Designing a minibinder against the HrcA C-terminal domain

The target was the C-terminal domain-containing protein of HrcA, a bacterial heat-inducible transcription repressor.

Target sequence: MESRPAQILKLVIEEYIRTAEPIGSGQIEAMGVLDVSAPTIRNELRELEETGYLTHPHTSAGRIPTEMGYEYYLTHLVEKNLPSKKLQEEIVELHALADGEQRMKNIAKYIAEVGSGAVIVAFDPHRIYYTGISYLFSAPEFQNVAHTIKVSSLFDHCEQHIQEFFDGMDENQLRVFVGGRNPMGSVCSTVAFRSGENIFALVGPMRMNYSKNIALLEFIQNLF

The site combined a stretch of strand with flanking helices and loops, and an 83-residue minibinder lay across it on two helices.

Starting binder: RSERSRLIREFLKEIVEEAITLLNSPSDKKEFNELIDDFQDEVFEARDDDDIDDDEFRDLIEEKVEQIQEWIEELAKKKKRRR

Below, residues numbered above 100 belong to the target and all others to the binder. The first binder helix faced H126, Y130 and the surface around V151 and F155, while the second ran from S134 past K109 to R127. All structures and binding outcomes were computational estimates, and none was measured.

In trial 1, the binder bearing S2R, K29M and F44M was predicted to engage the target about as tightly as the starting design. R2 rested against H126, which serine had only grazed. M29 exchanged lysine's hydrogen bond to S138 for packing on Y135, and position 44 moved from I128 to R127. The starting design remained the incumbent.

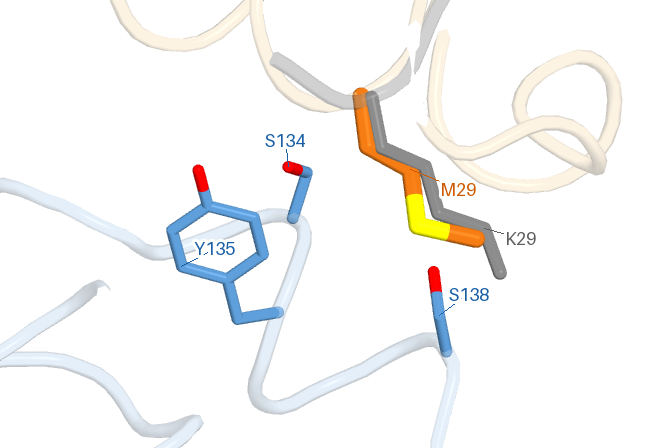
K29M beside S134, Y135 and S138, with the old side chain gray, the new one orange and target residues blue. Dashes in these pictures mark polar contacts in a single prediction; the description keeps to bonds found in a majority of the models.

Trial 2 made K30E, N33L and Q40I, and predicted binding was far worse than the incumbent's. No reliable pose emerged, so only the old contacts offered clues. K30 had paired with E113, which glutamate would probably repel. N33 had hydrogen-bonded to I133 and S134, and Q40 to the Y130 backbone, bonds that hydrocarbon side chains cannot make.

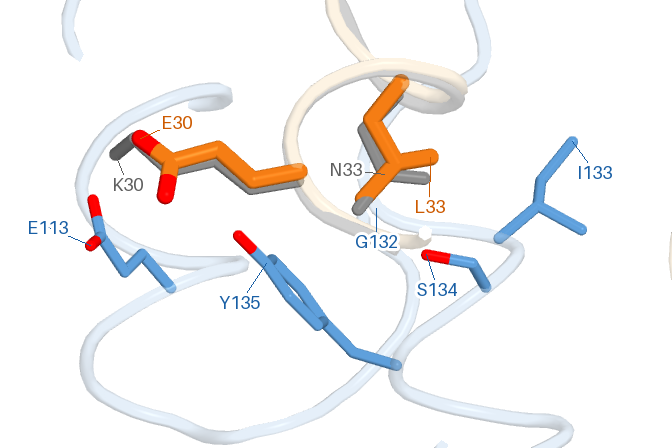
N33L and K30E overlaid on the incumbent's pose, near E113, G132 and S134.

Trial 3 scored F32I, N33T and D37N against the incumbent, and computed binding was judged far worse. The model could not place the binder with confidence. F32 had hardly reached S134, so the likelier costs were a threonine unable to reproduce N33's bonds and the loss of D37's charge beside K109.

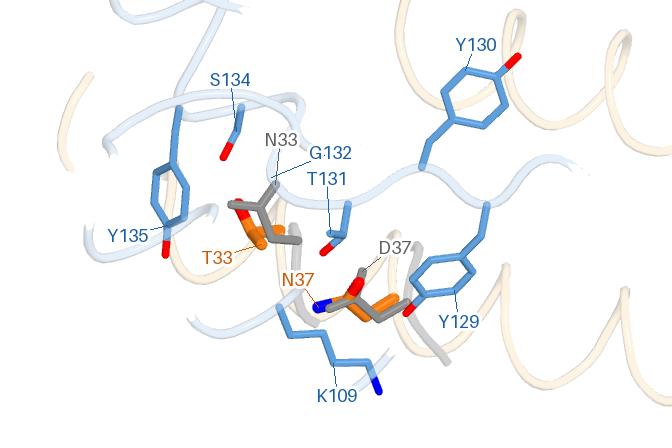
N33T and D37N overlaid on the incumbent's pose, near K109, T131 and S134.

In trial 4, with E17Y, K29E, N33S and D41K, predicted recognition was much poorer, and the pose was uncertain. D41 had formed salt bridges with K105 and K109, where lysine would meet like charges. The hydrogen bonds from E17 to S152, K29 to S138 and N33 to S134 were also at risk.

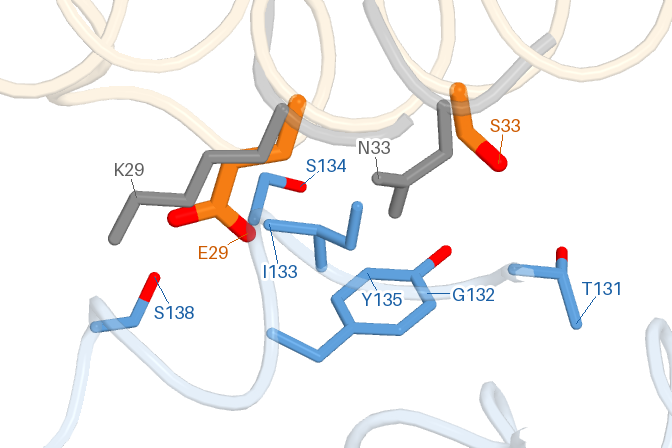
N33S and K29E overlaid on the incumbent's pose, near S134 and S138.

For K13N, I20W, K29N and Q40L in trial 5, the model expected binding to fall sharply. It found no dependable arrangement. Tryptophan may have been too bulky for I20's place against F137 and H147, while the other replacements gave up side chains that had bonded to D156, S138 and Y130.

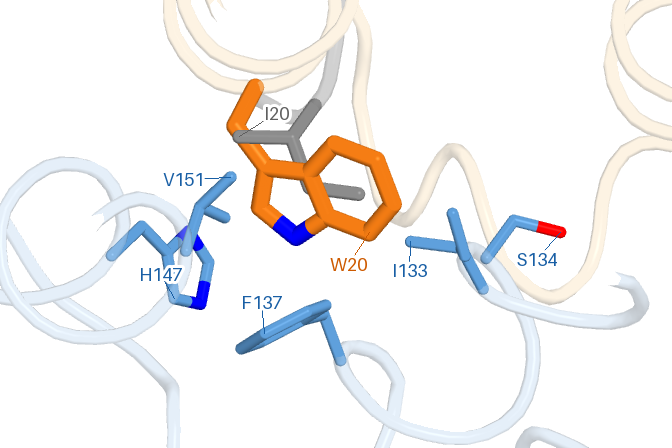
I20W overlaid on the incumbent's pose, near F137, H147 and V151.

The trial 6 variant, K29L, I36L and D37W, was predicted to bind far worse. With its pose unresolved, the cause was open. I36 had only brushed Y130, and K29 had already accepted a nonpolar substitute. That cast suspicion on tryptophan crowding the spot where D37 had touched K109 and hydrogen-bonded to T131.

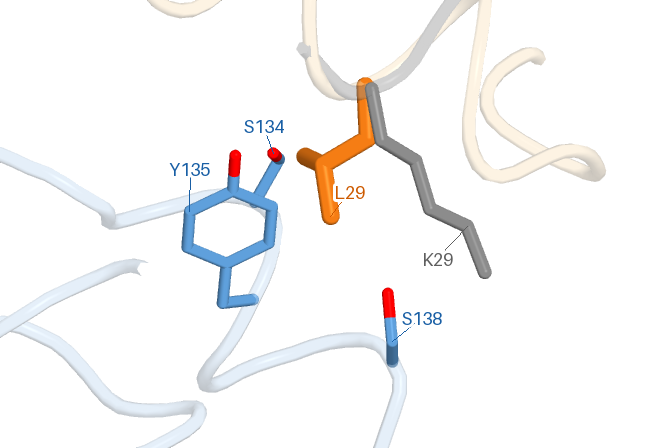
K29L overlaid on the incumbent's pose, near S134, Y135 and S138.

In trial 7, the binder bearing K13A, I20K, F44L and D48E was predicted to hold the target about as tightly as the incumbent. Its pose shifted. A13 lost the D156 salt bridge but packed on V151, S152 and F155. K20 left H147, kept F137 and hydrogen-bonded to the F142 backbone. Neither L44 nor E48 made lasting contact. Gains and losses apparently balanced, and the incumbent stayed.

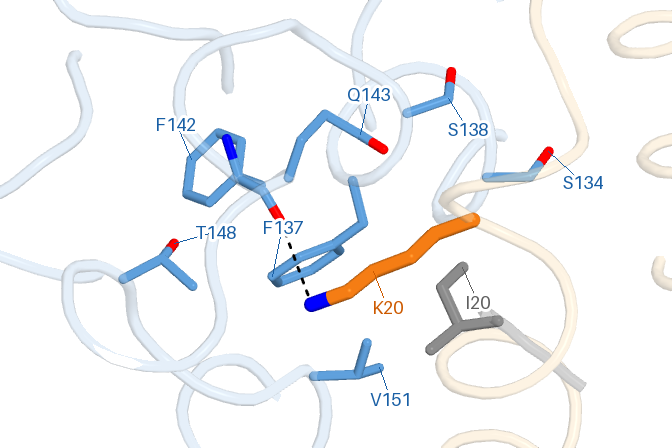
I20K among F137, S138, F142 and V151.

Trial 8 combined S2R, F44M and R47M, and versus the incumbent it was predicted to bind better. R2 settled on H126 and M44 on R127, as in trial 1. R47 had bonded to the H126 backbone but sat close to the like charge of R127, whereas M47 packed there without a charge. Relief of that repulsion was a plausible benefit, though it was never tested alone. Elsewhere, R1 gained a salt bridge to D124 and E17 lost its bond to S152. This variant became the incumbent.

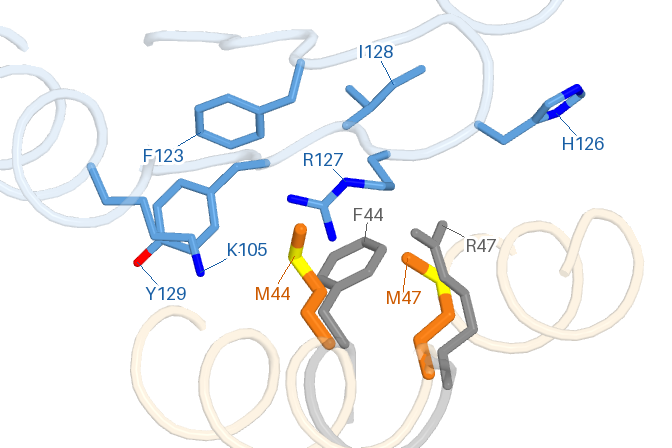
F44M and R47M near H126, R127 and I128.

Trial 9 compared S5G, I15L, K29M and D41E with the new incumbent, and computed binding was judged better. D41 had bridged K105 and K109. The longer E41 kept only the K109 bridge but packed against Y129 and hydrogen-bonded to it. M29 still lay on S134 and S138, without the S138 bond. G5 largely withdrew from H126, while R9 gained a bond to that residue's backbone and packing on Y130. Position 15 stayed out of steady contact. No replacement could be credited individually, and all four were carried into the next incumbent.

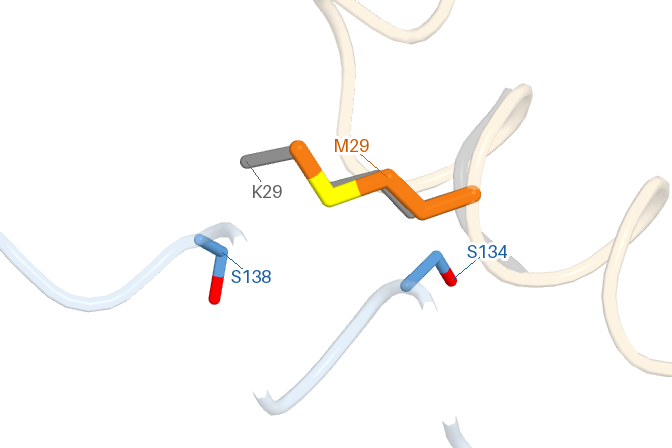
K29M against S134 and S138.

In trial 10, with I20F, N33Y and Q40L, predicted recognition was much poorer. No convincing complex formed. N33 had fitted against G132 while bonding to both the backbone and side chain of S134, a fit that a tyrosine ring would probably disrupt. Leucine could not supply Q40's hydrogen bond, and I20F added bulk beside F137.

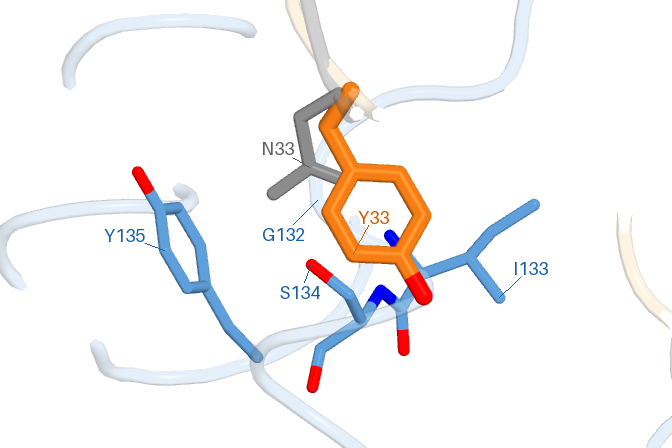
N33Y overlaid on the incumbent's pose, near G132, I133 and S134.

For R9Q, L12S, V16I and E17L in trial 11, the model expected binding to fall steeply. Q9 retained Y130 but lost I128, the H126 backbone bond and the E159 salt bridge. Small, polar S12 surrendered most of leucine's packing on Y130 and F155. I16 kept valine's partners and L17 added T148, so positions 9 and 12 seemed the likelier causes. M29 and N33 also lost their bonds to the S134 backbone.

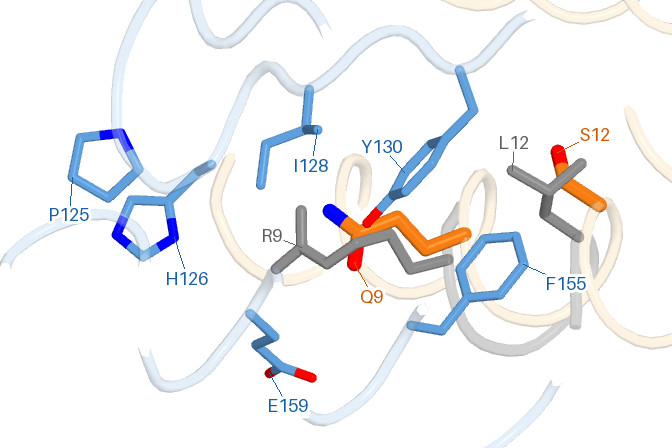
R9Q and L12S near H126, Y130, F155 and E159.

The trial 12 variant, R9M, M29S, K30Y and D37W, was predicted to bind far worse. It had no trustworthy pose. The replacements removed the charges that had paired R9 with E159 and K30 with E113, shortened the side chain against S138, and again put tryptophan beside T131. Any of these could have contributed.

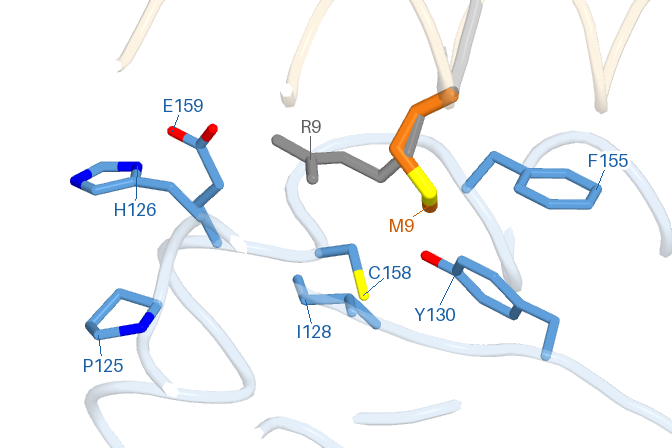
R9M overlaid on the incumbent's pose, near H126, Y130 and E159.

In trial 13, the binder bearing L12F, K13A, N33Q and D48Q was predicted to engage far less tightly than the incumbent. Its placement was uncertain. K13A had been tolerated in trial 7, albeit in a shifted pose. Glutamine kept N33's amide but may have been too long for its bonds to S134. Phenylalanine might also have crowded Y130 and F155, and D48Q removed the charge paired with R127.

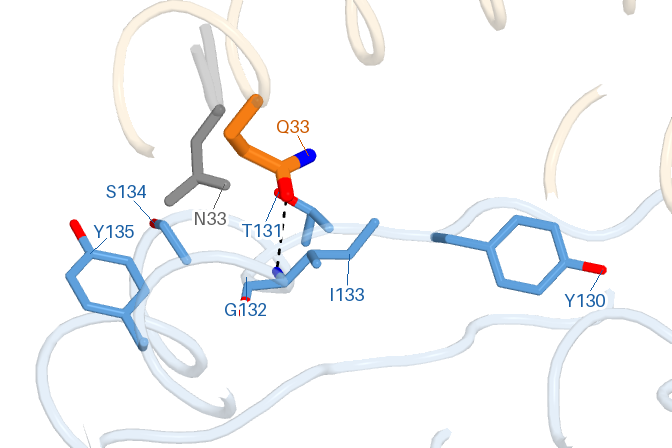
N33Q near G132, I133 and S134.

Trial 14 made G5S, E17P and E41W, and predicted binding was far worse than the incumbent's. S5, like glycine, scarcely met H126. P17 lost contact with V151 and probably distorted the first helix, since proline lacks a backbone hydrogen-bond donor. W41 lay on E101, Q102 and K105, abandoning K109 and Y129. The bonds from R6 to E159 and R9 to H126 also disappeared.

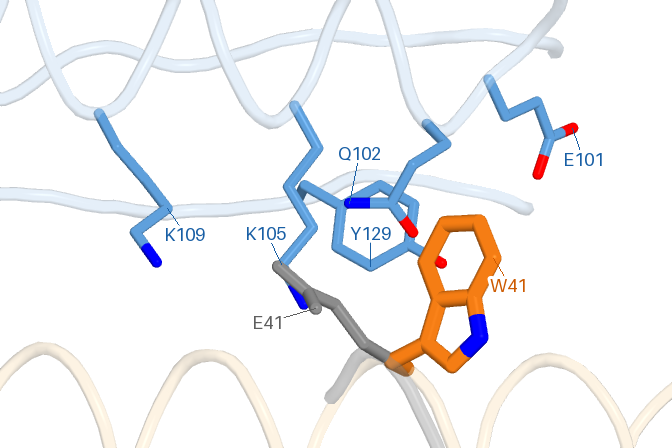
E41W among E101, Q102, K105, K109 and Y129.

Trial 15 scored R9K, K13Y and E17N against the incumbent, and computed binding was judged worse. K9 preserved the E159 salt bridge and packed on F155, but lost arginine's contacts with H126, I128 and Y130, suggesting that charge alone was insufficient. Y13 added packing on V151 while losing the D156 bridge, and N17 traded V151 for a hydrogen bond to T148.

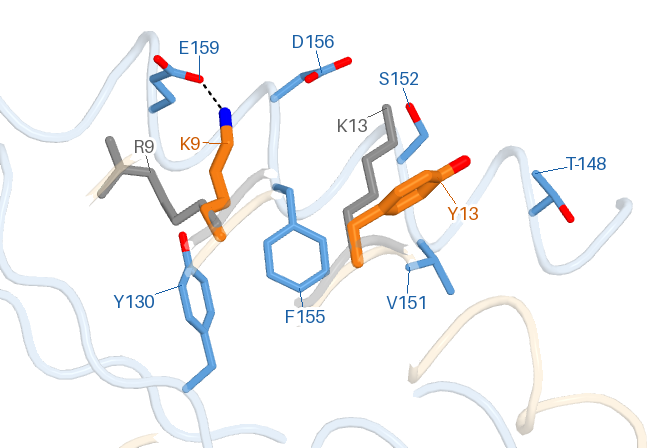
R9K and K13Y near Y130, F155, D156 and E159.

In trial 16, with R2K, V16T and M44F, predicted recognition was poorer. K2 still touched H126 but lost arginine's hydrogen bond. T16 kept valine's neighbors and added F137, possibly at the cost of burying a hydroxyl among nonpolar residues. F44 retained methionine's partners and added I128, while E41 gained a K105 salt bridge and lost its packing on Y129. These contacts did not clearly explain the decline.

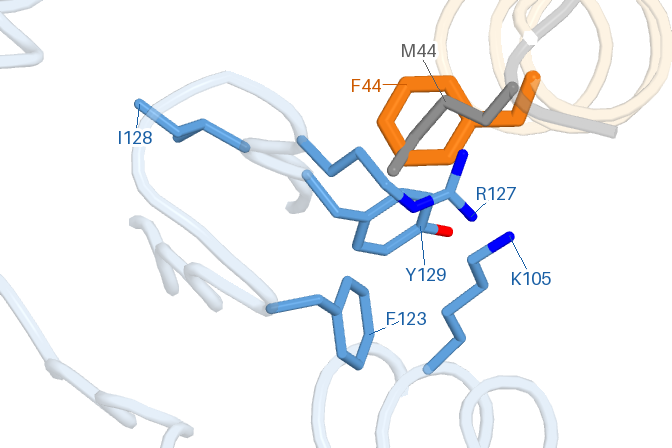
M44F among K105, F123, R127, I128 and Y129.

For M29N, N33F and M44E in trial 17, the model expected binding to fall sharply. No pose was well supported. Phenylalanine could not make N33's side-chain bonds to S134, and the other replacements put polar groups where methionines had packed on S134 and S138, and on F123 and Y129.

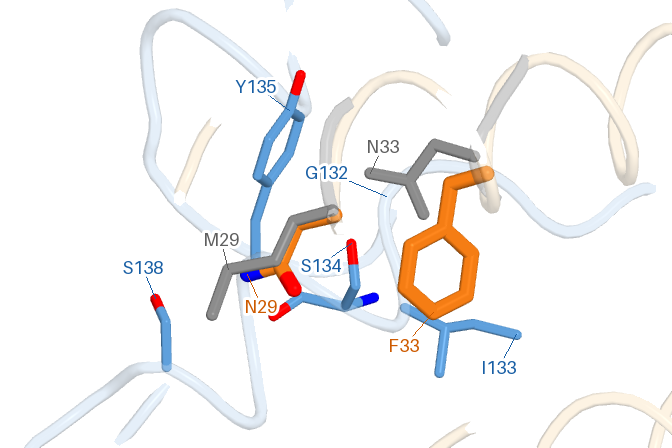
N33F and M29N overlaid on the incumbent's pose, near G132, S134 and S138.

The best design was the trial 9 variant, carrying S2R, S5G, I15L, K29M, D41E, F44M and R47M. It had a confidently modelled interface and was predicted to bind far better than the start.

Final binder: RRERGRLIREFLKELVEEAITLLNSPSDMKEFNELIDDFQEEVMEAMDDDDIDDDEFRDLIEEKVEQIQEWIEELAKKKKRRR

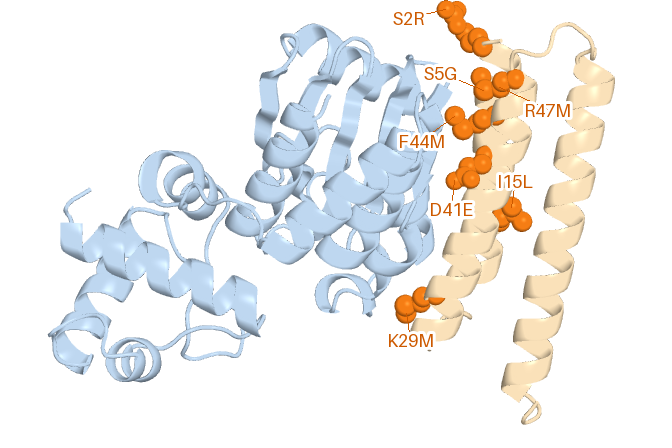
The final complex, with the target pale blue, the binder pale orange and side chains that differ from the start shown as orange spheres.

Because replacements always came in groups, preferences at individual positions were inferences. On the binder's first helix, the predictions favored arginine at 2 against H126 and at 9 between H126, Y130 and E159. They also favored the aliphatic L12 and V16 over the nonpolar patch of Y130, I133, V151 and F155. Positions 13 and 20 allowed some change, though both variants with an aromatic at 20 fared badly.

On the second helix, they favored asparagine at 33 against G132 and S134, since every variant replacing it was predicted to bind far worse. They also favored glutamine at 40 for the Y130 backbone, lysine at 30 opposite E113, and acids at 37 and 41 near K109. Methionine suited 44 and 47 beside R127, and was accepted at 29. The changes to avoid, by these predictions, were like charges facing E113, K109 or R127, tryptophan at 37 or 41, proline within the first helix, and hydrocarbon side chains in place of the amides that bonded to the target's backbone.